# Reading a Nanobody Interface on a PC4-like Domain

A phenylalanine offered at the surface, beside a patch rich in lysine and arginine, is the most distinctive feature of this site. It belongs to a bacterial transcriptional coactivator p15 (PC4) C-terminal domain-containing protein, and the binder is a nanobody. Every structure and every binding outcome below is computed from modeled complexes, not measured.

Target sequence: MDKEEGEIGRMQINPTDYLLFSIKEYKGKQYIDLRKYVVSDSYTGFTKQGVRFASELFNEFEEKIELLKEALPKNESKS

Starting design: QVQLVESGGGLVQAGGSLRLSCAASGSTLPILQMGWYRQAPGKQRELVAVITSGGSTHYADSVEGRSTISSDNAKNTVYLQLSSLKPEDTAVYYCNAVYDDFDNGFELYFYWGQGTQVTVSS

The predicted pose of the binder on its target:
């Protein structure tokens, strides 16, 4: 599967769908784009299912991701 | 106001070739991808080929090896070359384009052409 313009990575979420992680630039500003990308017999490409926000918000985004990580069940075998 | 105009369809004998064209107009927004889909009578629309603005391509298994999708980004135009045509390729071929609107809520807009008939006779 070829890498899309601005793509930093992708996470397969089911057999046809990926969460595509991208950095986009427009009029001198950078944006984070997190978007469902589909590869299937009926459609391949970008979808309307996604969020985009200015790159300046990345630190707050990272903080919220850490909250998600802390809310997940921990592996008891480590303790 | 966005229009996608397909051309190049028609009647061709099995084993022949066709080149389809689709020109997009009516917007200055960036196009992220363009593609070709087809629909035969009584069947669902299916992917034929797609090309992104960065040049990445994807083909349906049924046409891989005998089709080439390409684009002229300066003209907002996508082309599909089909060869070794079979009666099973008979369908209405539709162009699709996906636009990126950074200025209006970061929306993606999807447009479809009116279709061009391809008929392959045996």

Numbering runs sequentially along each chain. The phenylalanine is target Phe46. In the starting model, the binder's Leu32 (CDR1) packs against it, while CDR2 lies near target Glu4 and Thr44. In CDR3, Asp100 and Asp103 form salt bridges with target Arg52 and Lys27, and Phe102, Phe106, Leu108 and Phe110 supply hydrophobic contact. Each candidate below is compared with the working design, the best so far.

## Glycine 54 to serine, glycine 105 to proline

Predicted binding to the target after glycine 54 to serine and glycine 105 to proline: unchanged, tentatively. The working design stays as it is. In CDR2, Ser54 settles against target Glu5, which Gly54 only grazes. In CDR3, Pro105 makes slight contact with target Arg52, where Gly105 has none. These small gains probably add little.

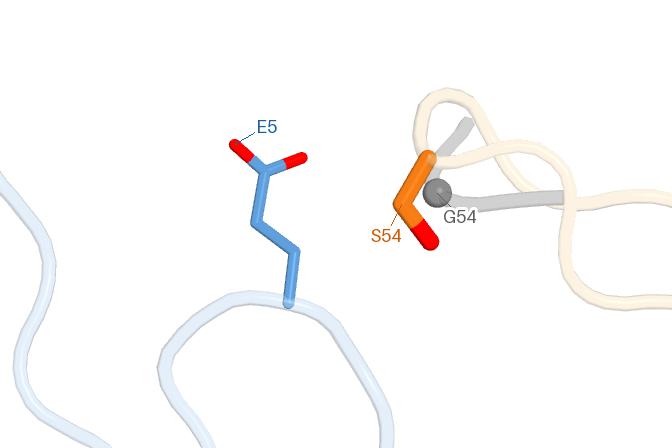
Glycine 54 to serine beside target Glu5, with the old side chain gray, the new one orange and the target blue. In every panel, a dashed line is a polar contact in that particular model; a bond that most other predictions lack is treated as absent in the text.

## Proline 30 to phenylalanine

Predicted binding after proline 30 to phenylalanine is stronger, and the mutation enters the working design. Residue 30 is in CDR1, and neither side chain holds a steady contact with the target. The contacts therefore leave the gain unexplained.

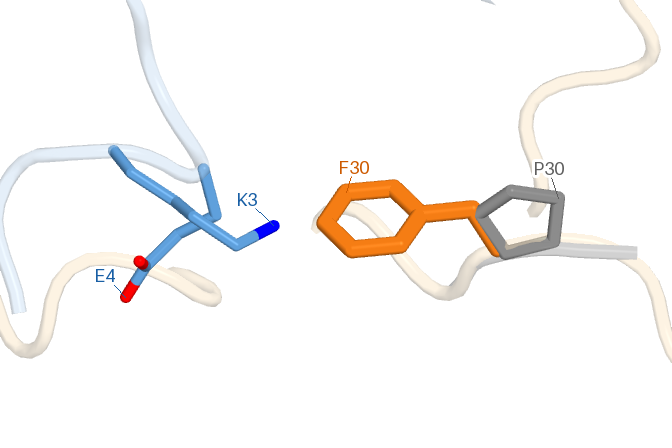
Proline 30 to phenylalanine, with target Lys3 and Glu4.

## Glycine 54 to serine

If the binder is given glycine 54 to serine alone, it will likely bind the target no differently, so the working design is kept. Ser54 hydrogen-bonds to the backbone of target Lys3 and packs on Glu4 and Glu5. At the edge of the site, such polar contacts may be worth little.

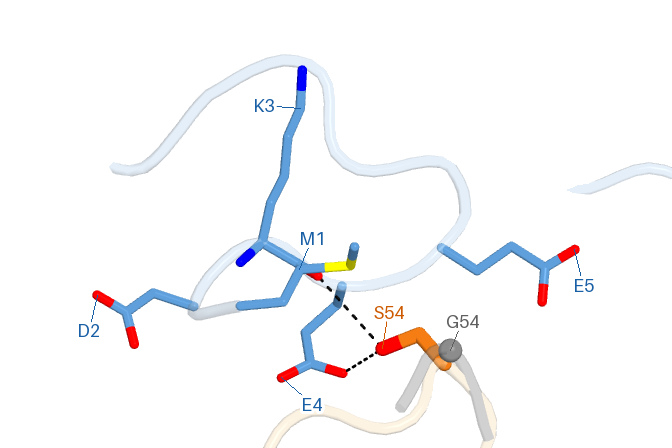
Glycine 54 to serine, with target Met1, Asp2, Lys3, Glu4 and Glu5.

## Glycine 55 to tyrosine, phenylalanine 106 to valine, phenylalanine 110 to tryptophan

For glycine 55 to tyrosine, phenylalanine 106 to valine and phenylalanine 110 to tryptophan, predicted binding to the target is lower. The working design stands. Tyr55, in CDR2, finds no steady contact, as with Gly55. In CDR3, Val106 gives up target Tyr31 but keeps Arg52 and adds Gly50 and Val51. Trp110 keeps Phe110's packing on target Tyr43, Thr47 and Lys48 and gains a hydrogen bond to Tyr43. The contacts don't show which mutation costs binding.

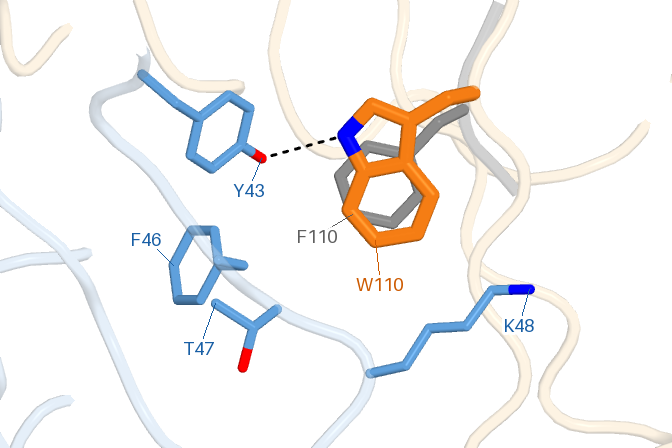
Phenylalanine 110 to tryptophan, with target Tyr43, Phe46, Thr47 and Lys48.

## Leucine 32 to isoleucine, serine 53 to asparagine, aspartate 100 to serine

If leucine 32 to isoleucine, serine 53 to asparagine and aspartate 100 to serine were made, predicted binding would probably be compromised. The working design is retained. Ile32 still packs on target Phe46, and Asn53 (CDR2) loses only a faint touch on Glu5. Ser100, however, has no charge to pair with target Arg52, a likely contributor, though the three are not separated.

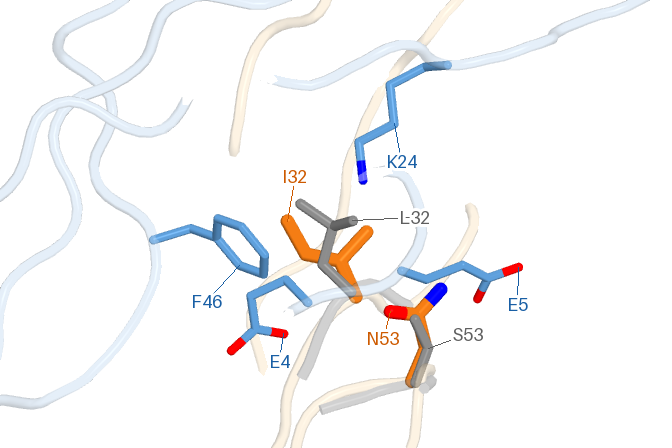
Leucine 32 to isoleucine and serine 53 to asparagine, with target Glu4, Glu5, Lys24 and Phe46.

## Serine 53 to tyrosine, leucine 108 to glycine

Once serine 53 to tyrosine and leucine 108 to glycine are in the sequence, predicted affinity will be far lower. The working design does not change. Leu108, in CDR3, packs on target Arg35, and Ser53 just brushes Glu5. The new complex is not modeled reliably enough to read contacts. Glycine has no side chain to replace leucine's packing, which may account for part of the loss.

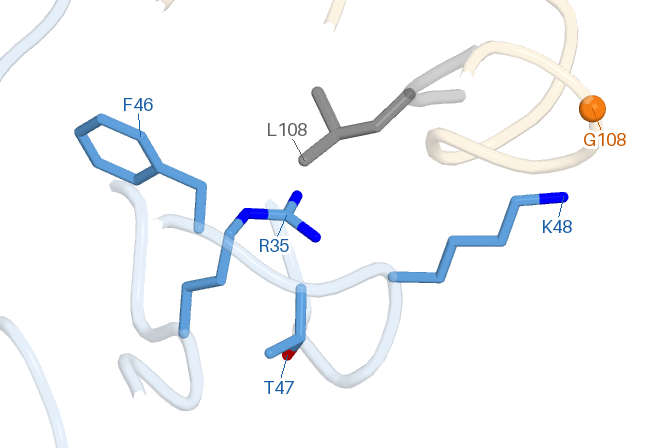
Leucine 108 to glycine, laid onto the earlier design's pose, with target Arg35, Phe46, Thr47 and Lys48.

## Leucine 32 to phenylalanine

Predicted binding to the target after leucine 32 to phenylalanine: greatly reduced, tentatively. The working design keeps Leu32, which packs on target Phe46. The model gives no trustworthy placement for Phe32. With a single mutation, the loss belongs to this position, and the larger ring may simply fit poorly.

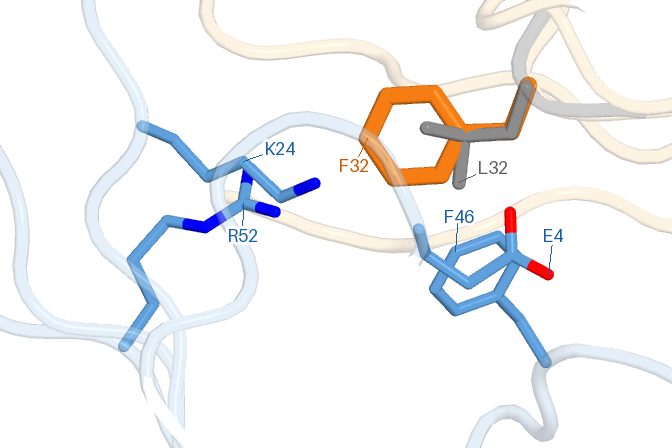
Leucine 32 to phenylalanine, with target Glu4, Lys24, Phe46 and Arg52.

## Asparagine 96 to methionine, phenylalanine 106 to isoleucine

Predicted binding after asparagine 96 to methionine and phenylalanine 106 to isoleucine is weaker, and the working design remains. Both residues are in CDR3: Asn96 lightly touches target Tyr43, and Phe106 packs on Tyr31 and Arg52. The new contacts cannot be read with confidence. Losing a polar side chain at 96 may matter, but the pair is not separated.

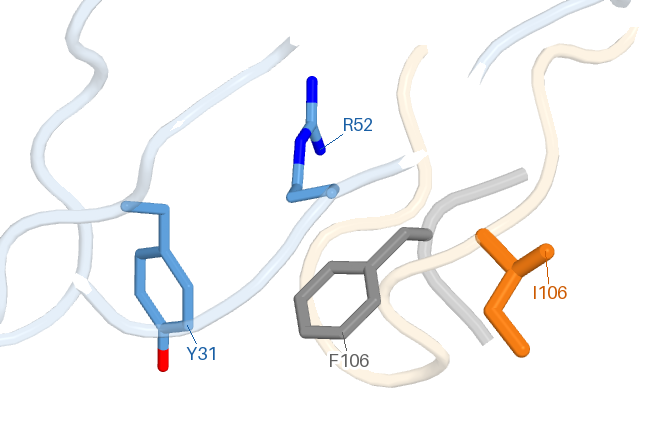
Phenylalanine 106 to isoleucine, with target Tyr31 and Arg52.

## Leucine 32 to histidine, leucine 108 to glycine

If the binder is given leucine 32 to histidine and leucine 108 to glycine, it will likely bind the target much worse. The working design is unaltered. The leucines pack on target Phe46 and Arg35 respectively, and the replacements have no dependable modeled position. Together they remove two hydrophobic side chains, a plausible reason for the loss.

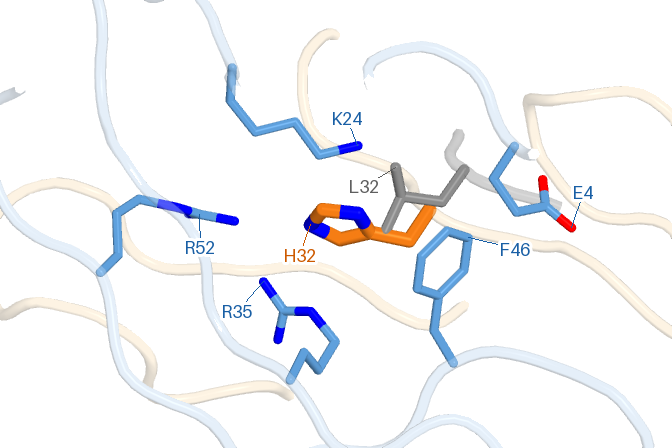
Leucine 32 to histidine, with target Glu4, Lys24, Arg35, Phe46 and Arg52.

## Asparagine 96 to isoleucine, phenylalanine 110 to tyrosine

For asparagine 96 to isoleucine and phenylalanine 110 to tyrosine, predicted binding to the target is lower, leaving the working design in place. Asn96 sits near target Tyr43; Phe110 packs on Tyr43, Thr47 and Lys48. The model is too uncertain to show what replaces these contacts. Isoleucine cannot offer asparagine's polarity, but either mutation could be responsible.

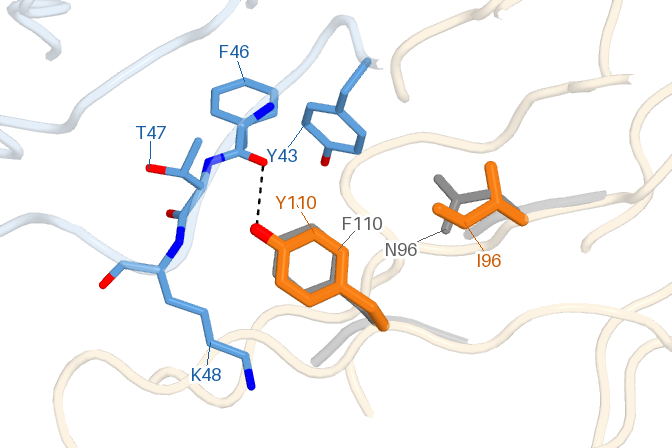
Asparagine 96 to isoleucine and phenylalanine 110 to tyrosine, with target Tyr43, Phe46, Thr47 and Lys48.

## Histidine 58 to phenylalanine, aspartate 100 to leucine

If histidine 58 to phenylalanine and aspartate 100 to leucine were made, predicted binding would probably be severely compromised. The working design holds. His58 (CDR2) packs on target Thr44, while Asp100 forms a salt bridge with Arg52. No firm contacts emerge for the new residues, but uncharged leucine cannot keep that salt bridge, which probably contributes.

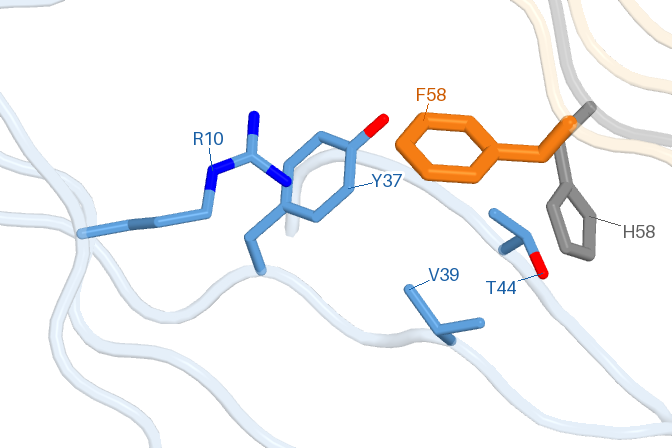
Histidine 58 to phenylalanine, with target Arg10, Tyr37, Val39 and Thr44.

## Threonine 52 to methionine, aspartate 100 to glutamate

Once threonine 52 to methionine and aspartate 100 to glutamate are in the sequence, predicted affinity will be higher, and both join the working design. In CDR2, Thr52 makes only light contacts; Met52 packs on target Glu4, Tyr37, Thr44 and Phe46. Glu100 preserves the salt bridge with Arg52. Methionine's larger hydrophobic surface may help, though the pair shares the credit.

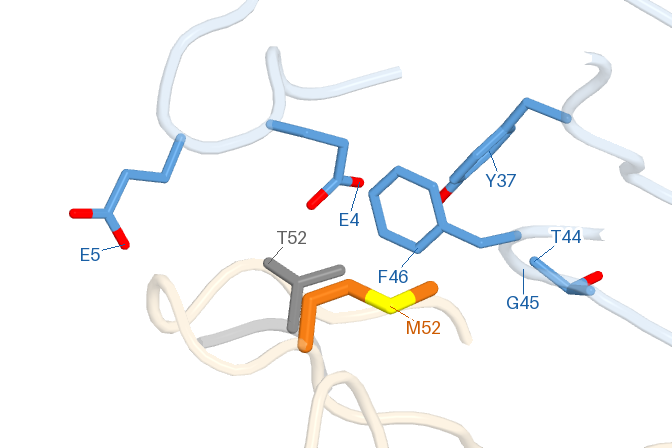
Threonine 52 to methionine, with target Glu4, Glu5, Tyr37, Thr44, Gly45 and Phe46.

## Methionine 52 to lysine, phenylalanine 106 to tryptophan, glutamate 107 to tryptophan

Predicted binding to the target after methionine 52 to lysine, phenylalanine 106 to tryptophan and glutamate 107 to tryptophan: greatly reduced, tentatively. The working design persists. Lys52 gains a salt bridge with target Glu4 and a hydrogen bond to Tyr37, but loses packing on Thr44. Trp106 keeps Arg52 but not Tyr31, and position 107 has no steady contact either way. The set makes the binder more positive against a lysine- and arginine-rich face, which may hurt.

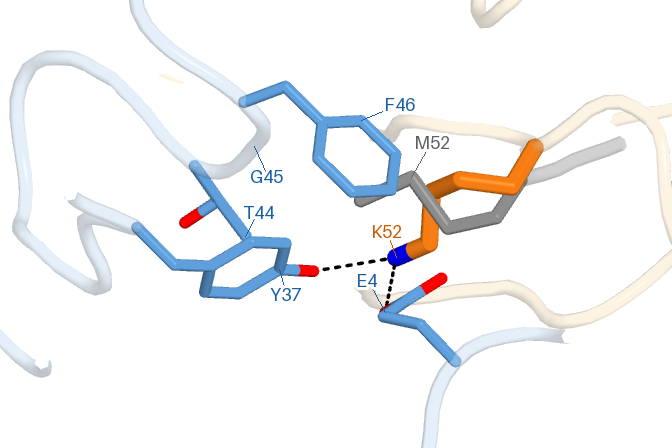
Methionine 52 to lysine, with target Glu4, Tyr37, Thr44, Gly45 and Phe46.

## Methionine 52 to threonine, glutamate 100 to aspartate, phenylalanine 106 to glycine

Predicted binding after methionine 52 to threonine, glutamate 100 to aspartate and phenylalanine 106 to glycine is the same, so the working design is not replaced. Thr52 hydrogen-bonds to target Glu4 but loses Met52's wider packing. Asp100 keeps the Arg52 salt bridge. Gly106 loses the side-chain packing, yet its backbone hydrogen-bonds to target Arg35. Gains and losses may roughly cancel.

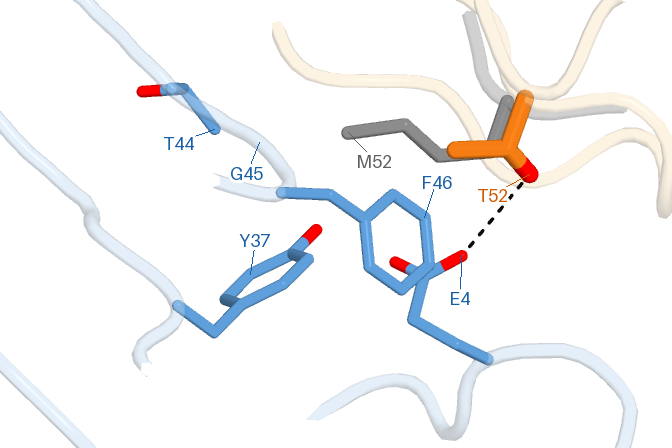
Methionine 52 to threonine, with target Glu4, Tyr37, Thr44, Gly45 and Phe46.

## Asparagine 96 to tyrosine, leucine 108 to glutamine

If the binder is given asparagine 96 to tyrosine and leucine 108 to glutamine, it will likely bind the target much worse. The working design is left alone. Its Leu108 now packs on target Phe46, Thr47 and Lys48, and Asn96 skims Tyr43. The replacements' contacts are unresolved. Polar glutamine suits a hydrophobic contact less well, a possible part of the loss.

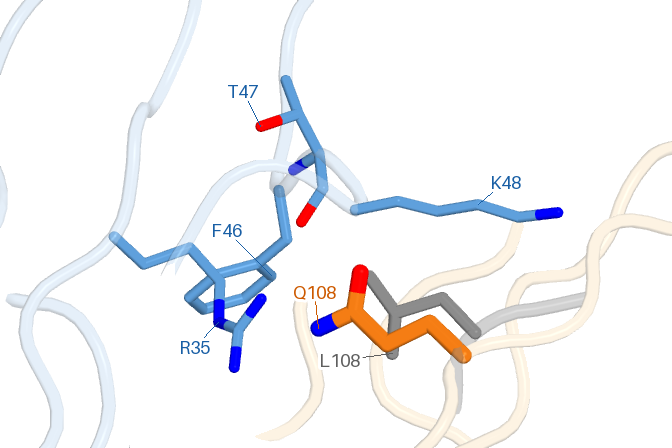
Leucine 108 to glutamine, with target Arg35, Phe46, Thr47 and Lys48.

## Valine 98 to isoleucine, phenylalanine 106 to leucine, phenylalanine 110 to tryptophan

For valine 98 to isoleucine, phenylalanine 106 to leucine and phenylalanine 110 to tryptophan, predicted binding to the target is much higher, and all three enter the working design. The binder shifts its pose. Ile98 makes light contacts with target Tyr43, Gly45 and Phe46. Leu106 packs on Arg35, Lys48, Gly50 and Arg52, and its backbone hydrogen-bonds to Arg35. Trp110 packs on Tyr43 and Lys48 and hydrogen-bonds to Tyr43. Broader contact may explain the gain, but no single mutation can claim it.

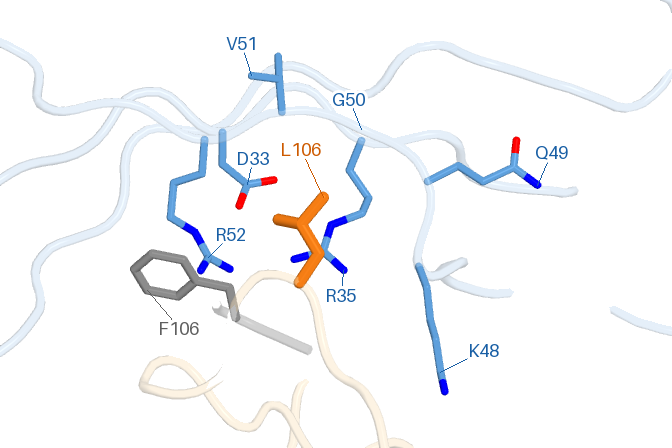
Phenylalanine 106 to leucine, with target Asp33, Arg35, Lys48, Gln49, Gly50, Val51 and Arg52.

## The final design

The last working design is the overall best, with predicted binding far stronger than the start's. It carries Phe30, Met52, Ile98, Glu100, Leu106 and Trp110.

Final design: QVQLVESGGGLVQAGGSLRLSCAASGSTLFILQMGWYRQAPGKQRELVAVIMSGGSTHYADSVEGRSTISSDNAKNTVYLQLSSLKPEDTAVYYCNAIYEDFDNGLELYWYWGQGTQVTVSS

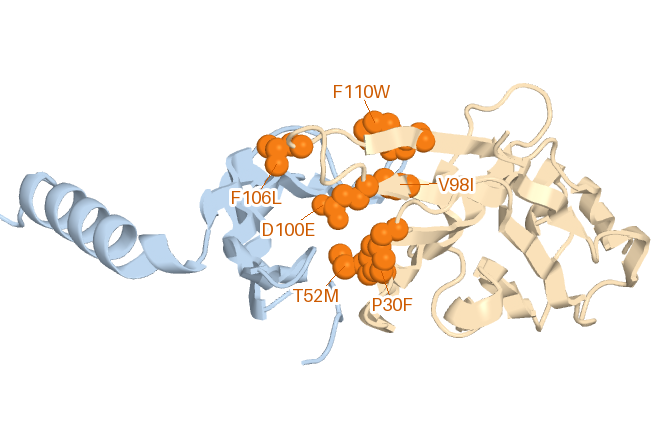
The whole final complex, with the target pale blue, the binder pale orange and the side chains that differ from the start shown as orange spheres.

## What this target wants from a binder

The predictions favor a hydrophobic grip on target Phe46, flanked by acidic side chains facing its basic patch. Binder position 32 favors leucine: phenylalanine alone is very costly, and isoleucine and histidine appear only in losing combinations. Position 108 also favors leucine, since every set replacing it with glycine or glutamine loses heavily.

Position 100 wants a negative charge. Aspartate and glutamate both keep the Arg52 salt bridge, and in the final model Glu100 also reaches target Lys24 and Arg35. Sets with serine or leucine there lose. Asp103 and Phe102, never varied, hold target Lys27 and an aromatic and basic pocket edge, so they look worth keeping.

Elsewhere the evidence is shared. Methionine at 52 and leucine at 106 appear in improving sets, as does tryptophan at 110, though tryptophan also appears in a losing one. Asparagine at 96 is best left alone, as all three sets replacing it lose. Phenylalanine at 30 helps for reasons the contacts don't show, while serine at 54 adds contacts without predicted benefit. Above all, avoid trading away the leucines or the acidic charge, and don't assume that a new contact means tighter binding.